Student: The target is cellular retinoic acid-binding protein 1: MVHADDEIRARLKRSVTLAAGRSFLHGGPAFPHAATMAFNGTWKVDRSENYEKFMEKMGVNMVKRKLAAHDNLKITIEQTGDNFQVKEHSNFRNIEIKFTLGVTFDYSLADGTELTGAWTMEGDTLKGDFTRKDNGKQLTTVRTLQGDELTQSYSYEGVEAKRIFKRS

The starting nanobody is: EVQLVESGGGLVQPGGSLTLSCAASGFTDDNGIMAWYRQAPGKKRELVAAISYDGGTYYMDSVKGRFTISRDNAKNSVYLQMNSLRAEDTAVYYCARIPYEPSSKISWGQGTLVTVSS

The predicted pose of the binder on its target:
Amino acid sequence: MVHADDEIRARLKRSVTLAAGRSFLHGGPAFPHAATMAFNGTWKVDRSENYEKFMEKMGVNMVKRKLAAHDNLKITIEQTGDNFQVKEHSNFRNIEIKFTLGVTFDYSLADGTELTGAWTMEGDTLKGDFTRKDNGKQLTTVRTLQGDELTQSYSYEGVEAKRIFKRS
Amino acid sequence: EVQLVESGGGLVQPGGSLTLSCAASGFTDDNGIMAWYRQAPGKKRELVAAISYDGGTYYMDSVKGRFTISRDNAKNSVYLQMNSLRAEDTAVYYCARIPYEPSSKISWGQGTLVTVSS
Repeated sequence: MVHADDEIRARLKRSVTLAAGRSFLHGGPAFPHAATMAFNGTWKVDRSENYEKFMEKMGVNMVKRKLAAHDNLKITIEQTGDNFQVKEHSNFRNIEIKFTLGVTFDYSLADGTELTGAWTMEGDTLKGDFTRKDNGKQLTTVRTLQGDELTQSYSYEGVEAKRIFKRS
Repeated sequence: EVQLVESGGGLVQPGGSLTLSCAASGFTDDNGIMAWYRQAPGKKRELVAAISYDGGTYYMDSVKGRFTISRDNAKNSVYLQMNSLRAEDTAVYYCARIPYEPSSKISWGQGTLVTVSS
């Protein structure tokens, strides 16, 4: 009756039985990196749902909304352990974002809206919980994978939207 | 203070072309969006085209393929090349600057008249 994450690992390695004979830890190759590398790569926006209404609810200027609706947004994600480097290339500007899962950081959306919050991994879902610095309201965003598609969902003040990216 | 000065308007026949220019001053370096709006008599001002600092563009549906917006960041200028002009393009055209910072106000030029008439 042993339970902590460390004790769980203790029973997995080596089956260790290995020299000492027991099934302790089932390490896979590339261990956590293979499992957590699913988001890595370059993703190009393919289609969006309700994105203009989401931007309007966020208070994004109409000209910015029109430019963003025709944006060929491309995201390059490089994950190493809990550390992410994300490069966003858009019609507005190119930005680079670095963050560590669970660690609060500052983030500017392409339209200049300033956020503070953190990304966390919940299962195989990347969840971003952010607060707008200008009004204190919450923005939740979620990244999930389904085959060669990455879906980025947004929730703000009762408005939901998504952008679907394809691996490029 | 930001100032925007339009030029290039005038009278042109249907099917003709004009190039509008807008010289901006009163700021040094920013990522602001430049846009052209127009207002026909009796109608509301409407967005015609916009261009971001990095060159992304938007066009209203009725001008796509006929109008081209461009910018010269070194000269702080934006241009609207208008081809295949129609009578319905007749309007006062306004240059506008939308700052990157969301709390900053849009700046407007005084406008230049474009008349498309036989």

Numbering each chain sequentially, where do they meet?

Tutor: The site spans the target's helical stretch from M62 to H70, its S90 to N94 segment, and the loop around G112. The binder's I33, L47, Y58 and I98 lie against the helical stretch, while the backbones of P99 and Y100 hydrogen-bond to target K64. All structures and effects here come from comparing predictions, not from measurements.

Student: What does A50Y in the binder's CDR2 do?

Tutor: It is predicted to be strongly deleterious. Alanine only grazes target V63 and L67, and the tyrosine mutant cannot be placed reliably. The ring probably lacks room.

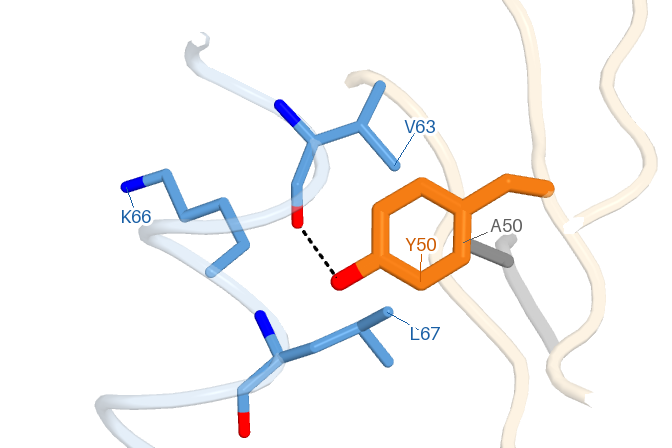
A50Y near target V63, K66 and L67, with the old side chain gray, the new one orange and target residues blue. Only one of the repeated predictions is pictured each time, with dashes for its possible hydrogen bonds; the text follows the consensus of the predictions, so the two can differ.

Student: And D54I, also in CDR2?

Tutor: Predicted affinity rises, making this mutant the incumbent. Aspartate skims target N91 to N94, whereas isoleucine rests against N91, F92 and R93, and binder S52 gains contact with F92. A nonpolar side chain seems to suit the surface around that aromatic ring.

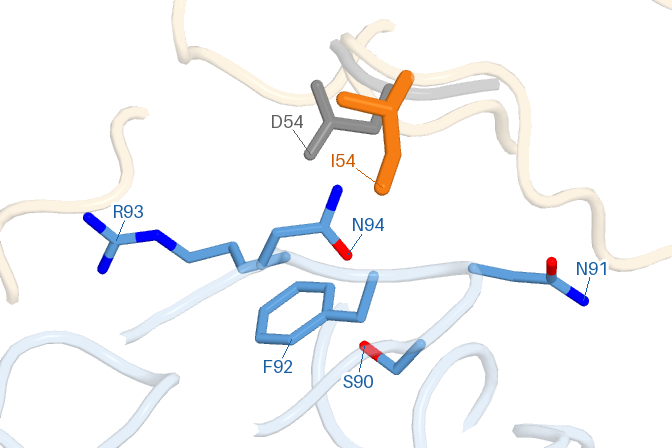
D54I beside target N91, F92 and R93.

Student: What about I33L in CDR1 with P102D in CDR3?

Tutor: The pair is predicted to be neutral and is not kept. Leucine retains target K64 and L67 but loses F92, and aspartate gives up proline's contact with target G112. New hydrogen bonds, from binder Y100 to target A110 and binder S103 to target K64, may compensate.

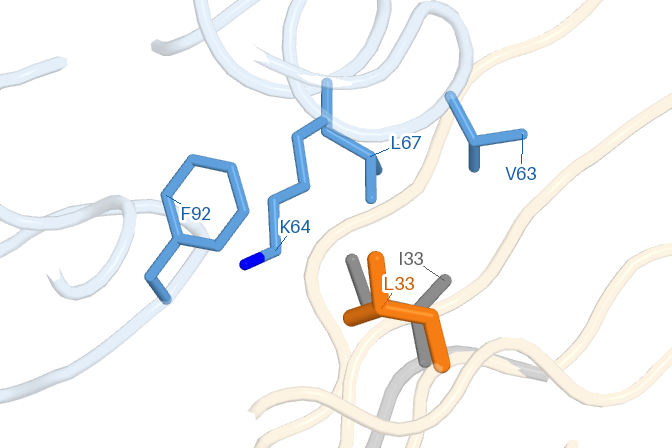
I33L among target V63, K64, L67 and F92.

Student: How does S52G in CDR2 fare with Y100D in CDR3?

Tutor: It comes out behind in the prediction. Glycine loses serine's hydrogen bond to the target N91 backbone and its packing against F92. Aspartate forms a salt bridge with target R93, but position 100's hydrogen bonds to K64 and F92 disappear. The charge pair apparently cannot cover these losses, though neither mutation can be blamed alone.

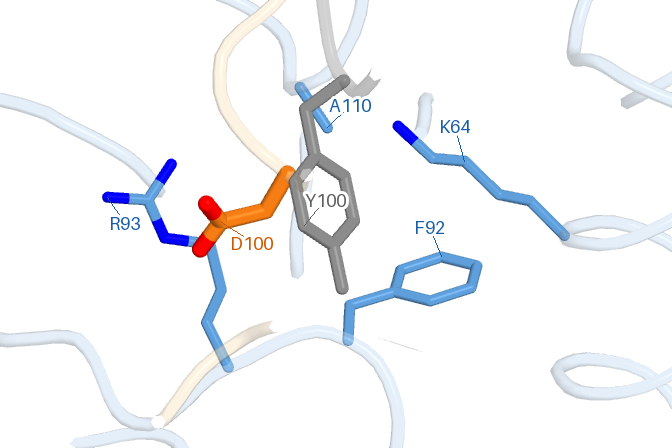
Y100D with target K64, F92, R93 and A110.

Student: What if that serine becomes threonine, S52T?

Tutor: The modelled interface improves, and S52T joins D54I in the incumbent. Threonine preserves the hydrogen bond to target N91 and the F92 contact, and adds packing against L67 and N91. Its extra methyl group plausibly fills a small gap while the hydroxyl keeps its role.

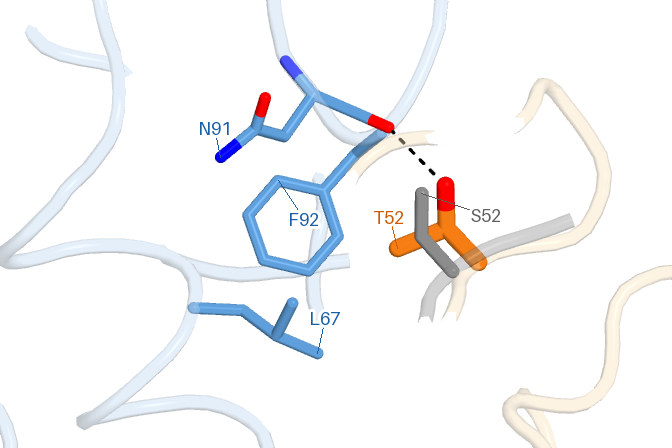
S52T beside target L67, N91 and F92.

Student: And Y53F next door?

Tutor: Predicted affinity is essentially unchanged, so tyrosine stays. Neither ring makes a lasting contact with the target, which suggests the hydroxyl has little to do here.

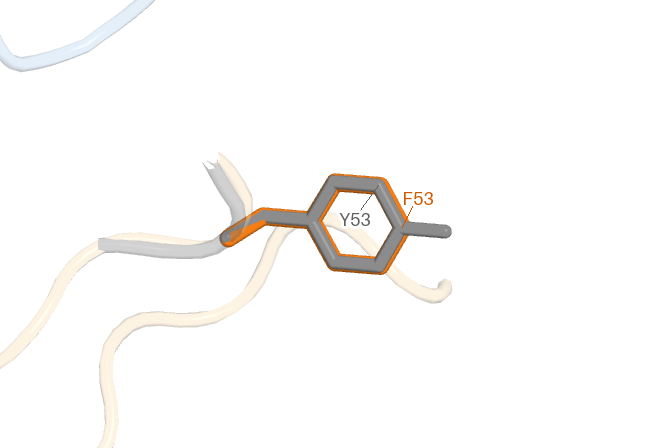
Y53F, with no target residue close enough to draw.

Student: What does the same swap do in CDR3, as Y100F?

Tutor: It is neutral in the calculation, and the incumbent stands. Both residues touch target G112 and bond to K64 through their backbone, and neither interaction needs the hydroxyl.

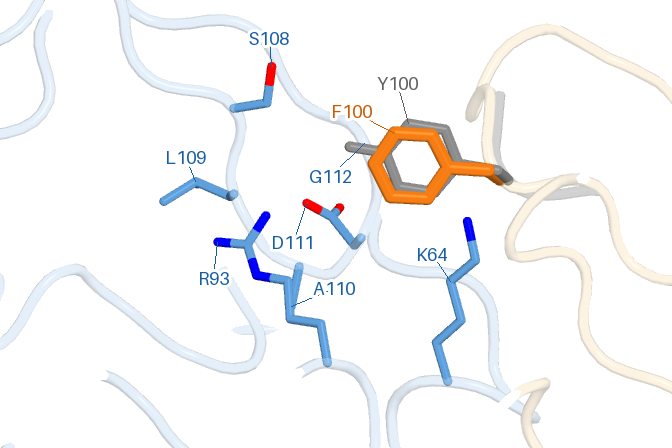
Y100F near target K64, R93 and S108 to G112.

Student: How about G56E in CDR2?

Tutor: Predicted affinity falls sharply. Glycine lies at the fringe of target L67 and N91. Glutamate presses against N91, but binder T52 loses its packing there and binder A50 loses L67. A side chain here may displace its neighbors or strain a turn suited to glycine.

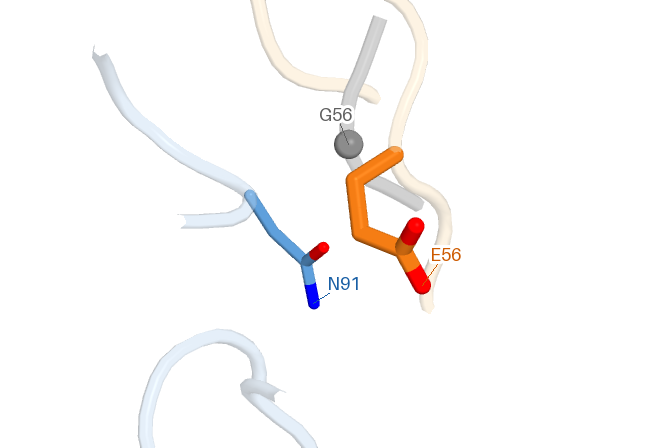
G56E beside target N91.

Student: What happens with A50F and T57I, both in CDR2?

Tutor: The calculation strongly disfavors them. Phenylalanine reaches target V63 as well as alanine's partner L67, while isoleucine loses threonine's faint contacts with L67 and N91. Binder I33, T52 and Y58 each lose some packing. T57I may contribute, but alongside A50Y this suggests that a ring at position 50 crowds the interface.

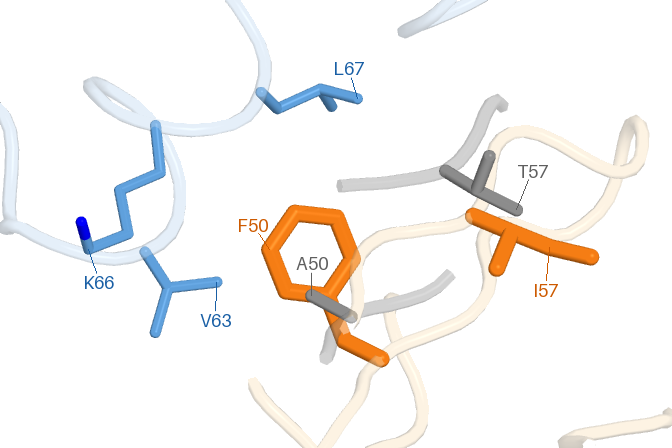
A50F and T57I with target V63, K66 and L67.

Student: And Y58G in CDR2 with I98L in CDR3?

Tutor: The modelled interface deteriorates badly. Tyrosine spans target K66, L67 and H70, a surface glycine can hardly reach. Leucine keeps target V63 but loses K64, and binder P99's backbone bond to K64 goes too. Either mutation could be costly, since both remove contact with the helical stretch.

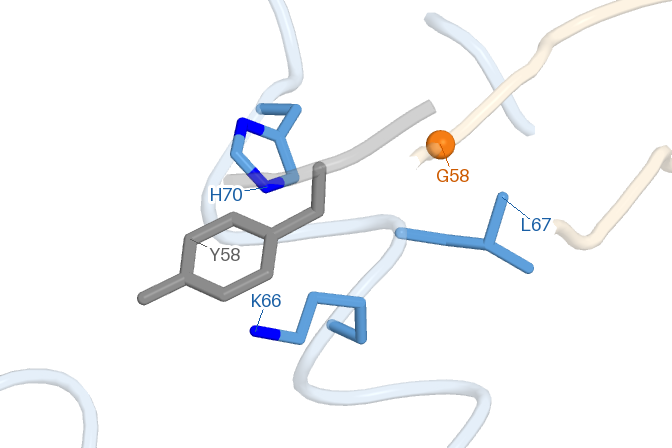
Y58G facing target K66, L67 and H70.

Student: What does Y100V do?

Tutor: It comes out level in the prediction and is not adopted. Valine loses the packing against target G112 but keeps the backbone bond to K64. The main chain seems to matter more here than the ring.

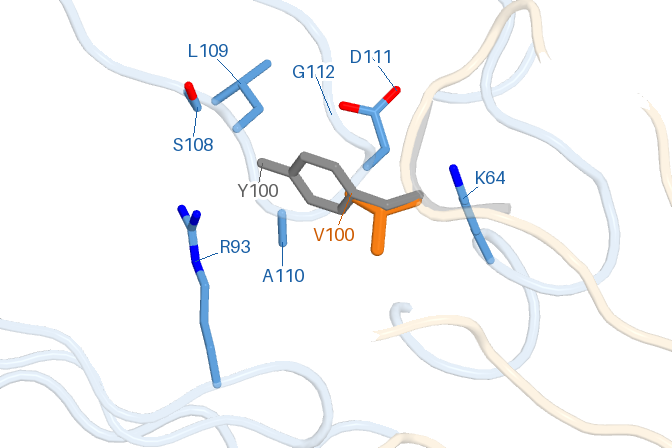
Y100V near target K64, R93 and S108 to G112.

Student: And I98V with Y100L, both in CDR3?

Tutor: Together they are predicted to be deleterious. The shorter valine holds target V63 but no longer reaches K64. Leucine keeps the backbone bond to K64 and trades target G112 for D111. Since position 100 tolerates phenylalanine and valine, I98V is the likelier cause, though no mutant isolates it.

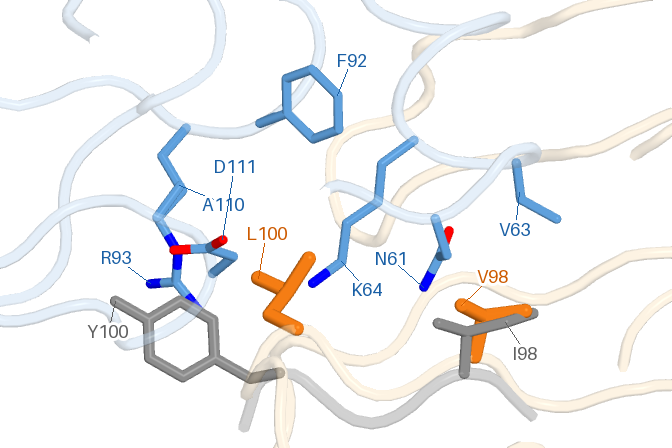
I98V and Y100L with target V63, K64, R93 and D111.

Student: What about I33Q in CDR1 with I106T in CDR3?

Tutor: The calculation favors this mutant, and both mutations enter the incumbent. Glutamine keeps isoleucine's contacts with target K64 and L67 but drops F92. Threonine brushes target N61, where I106 has no stable contact. Binder A35 now meets target V63, and binder I98 meets N61. The binder may sit more snugly against the helix, but the contacts do not show which mutation is responsible.

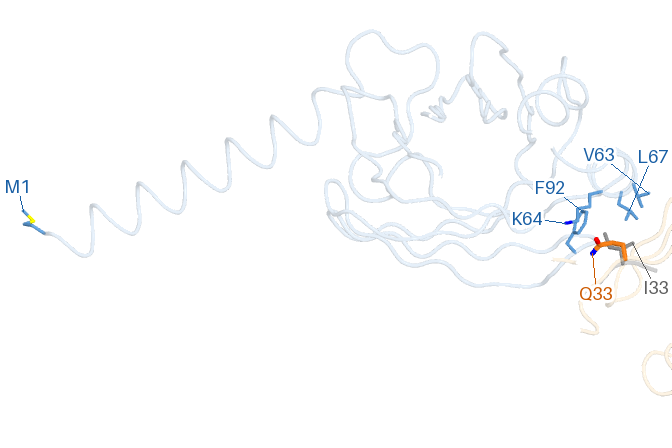
I33Q among target V63, K64, L67 and F92.

Student: How does I98Y fare?

Tutor: Predicted affinity falls. Tyrosine retains target N61 and V63 but loses K64. Binder P99's bond to K64 and binder A35's contact with V63 also vanish, so the bulky ring probably disturbs the fit around it.

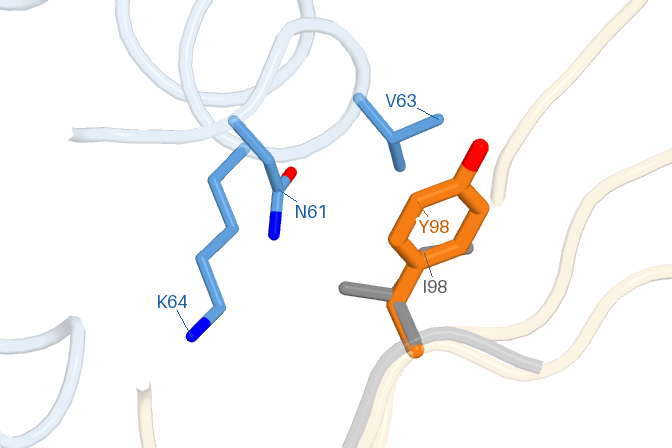
I98Y beside target N61, V63 and K64.

Student: And Y58M in CDR2 with P102L in CDR3?

Tutor: This mutant trails the incumbent in the prediction. Methionine touches the same target residues as tyrosine, K66, L67 and H70. Leucine adds target T113 to proline's G112 contact, and binder Y100 gains a hydrogen bond to the target L109 backbone. The contacts do not explain the decline, though losing a flat ring or proline's rigidity might.

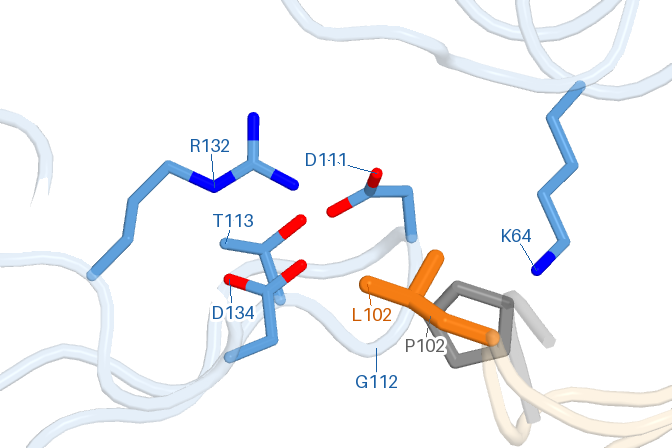
P102L near target D111, G112 and T113.

Student: Which design is best overall?

Tutor: The one carrying I33Q, T52 from S52T, D54I and I106T, which comes out far ahead of the start and has a confidently predicted interface: EVQLVESGGGLVQPGGSLTLSCAASGFTDDNGQMAWYRQAPGKKRELVAAITYIGGTYYMDSVKGRFTISRDNAKNSVYLQMNSLRAEDTAVYYCARIPYEPSSKTSWGQGTLVTVSS

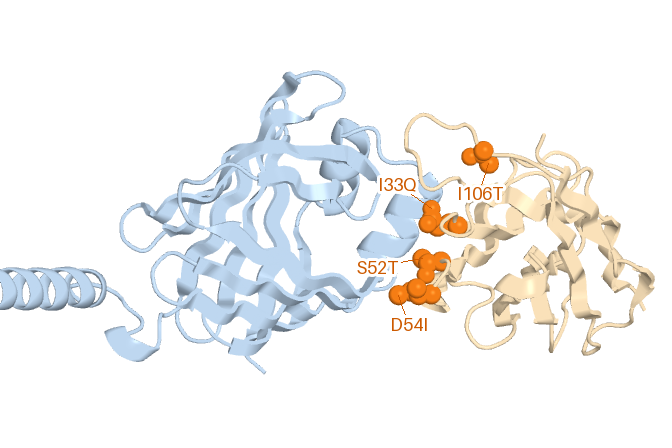
The final complex, with the target pale blue, the binder pale orange and side chains that differ from the start as orange spheres.

Student: What does this target want from a binder?

Tutor: The predictions favor close, largely nonpolar packing along the target's helical stretch. Binder Y37 and L47 cover M62 and V63, Q33 lies against K64 and L67, and the Y58 ring spans K66, L67 and H70. Isoleucine appears best at position 98, since every replacement tried loses contact with target K64. Against target N91 to R93, the predictions favor threonine at binder position 52, for both hydrogen bonding and packing, and a hydrophobic side chain at 54.

Keep the backbone bonds from binder P99 and Y100 to target K64, although the side chain at 100 can also be phenylalanine or valine. The calculations argue against rings at 50 and 98, glutamate in place of G56, and combinations that strip the hydroxyl from 52 or the ring from 58.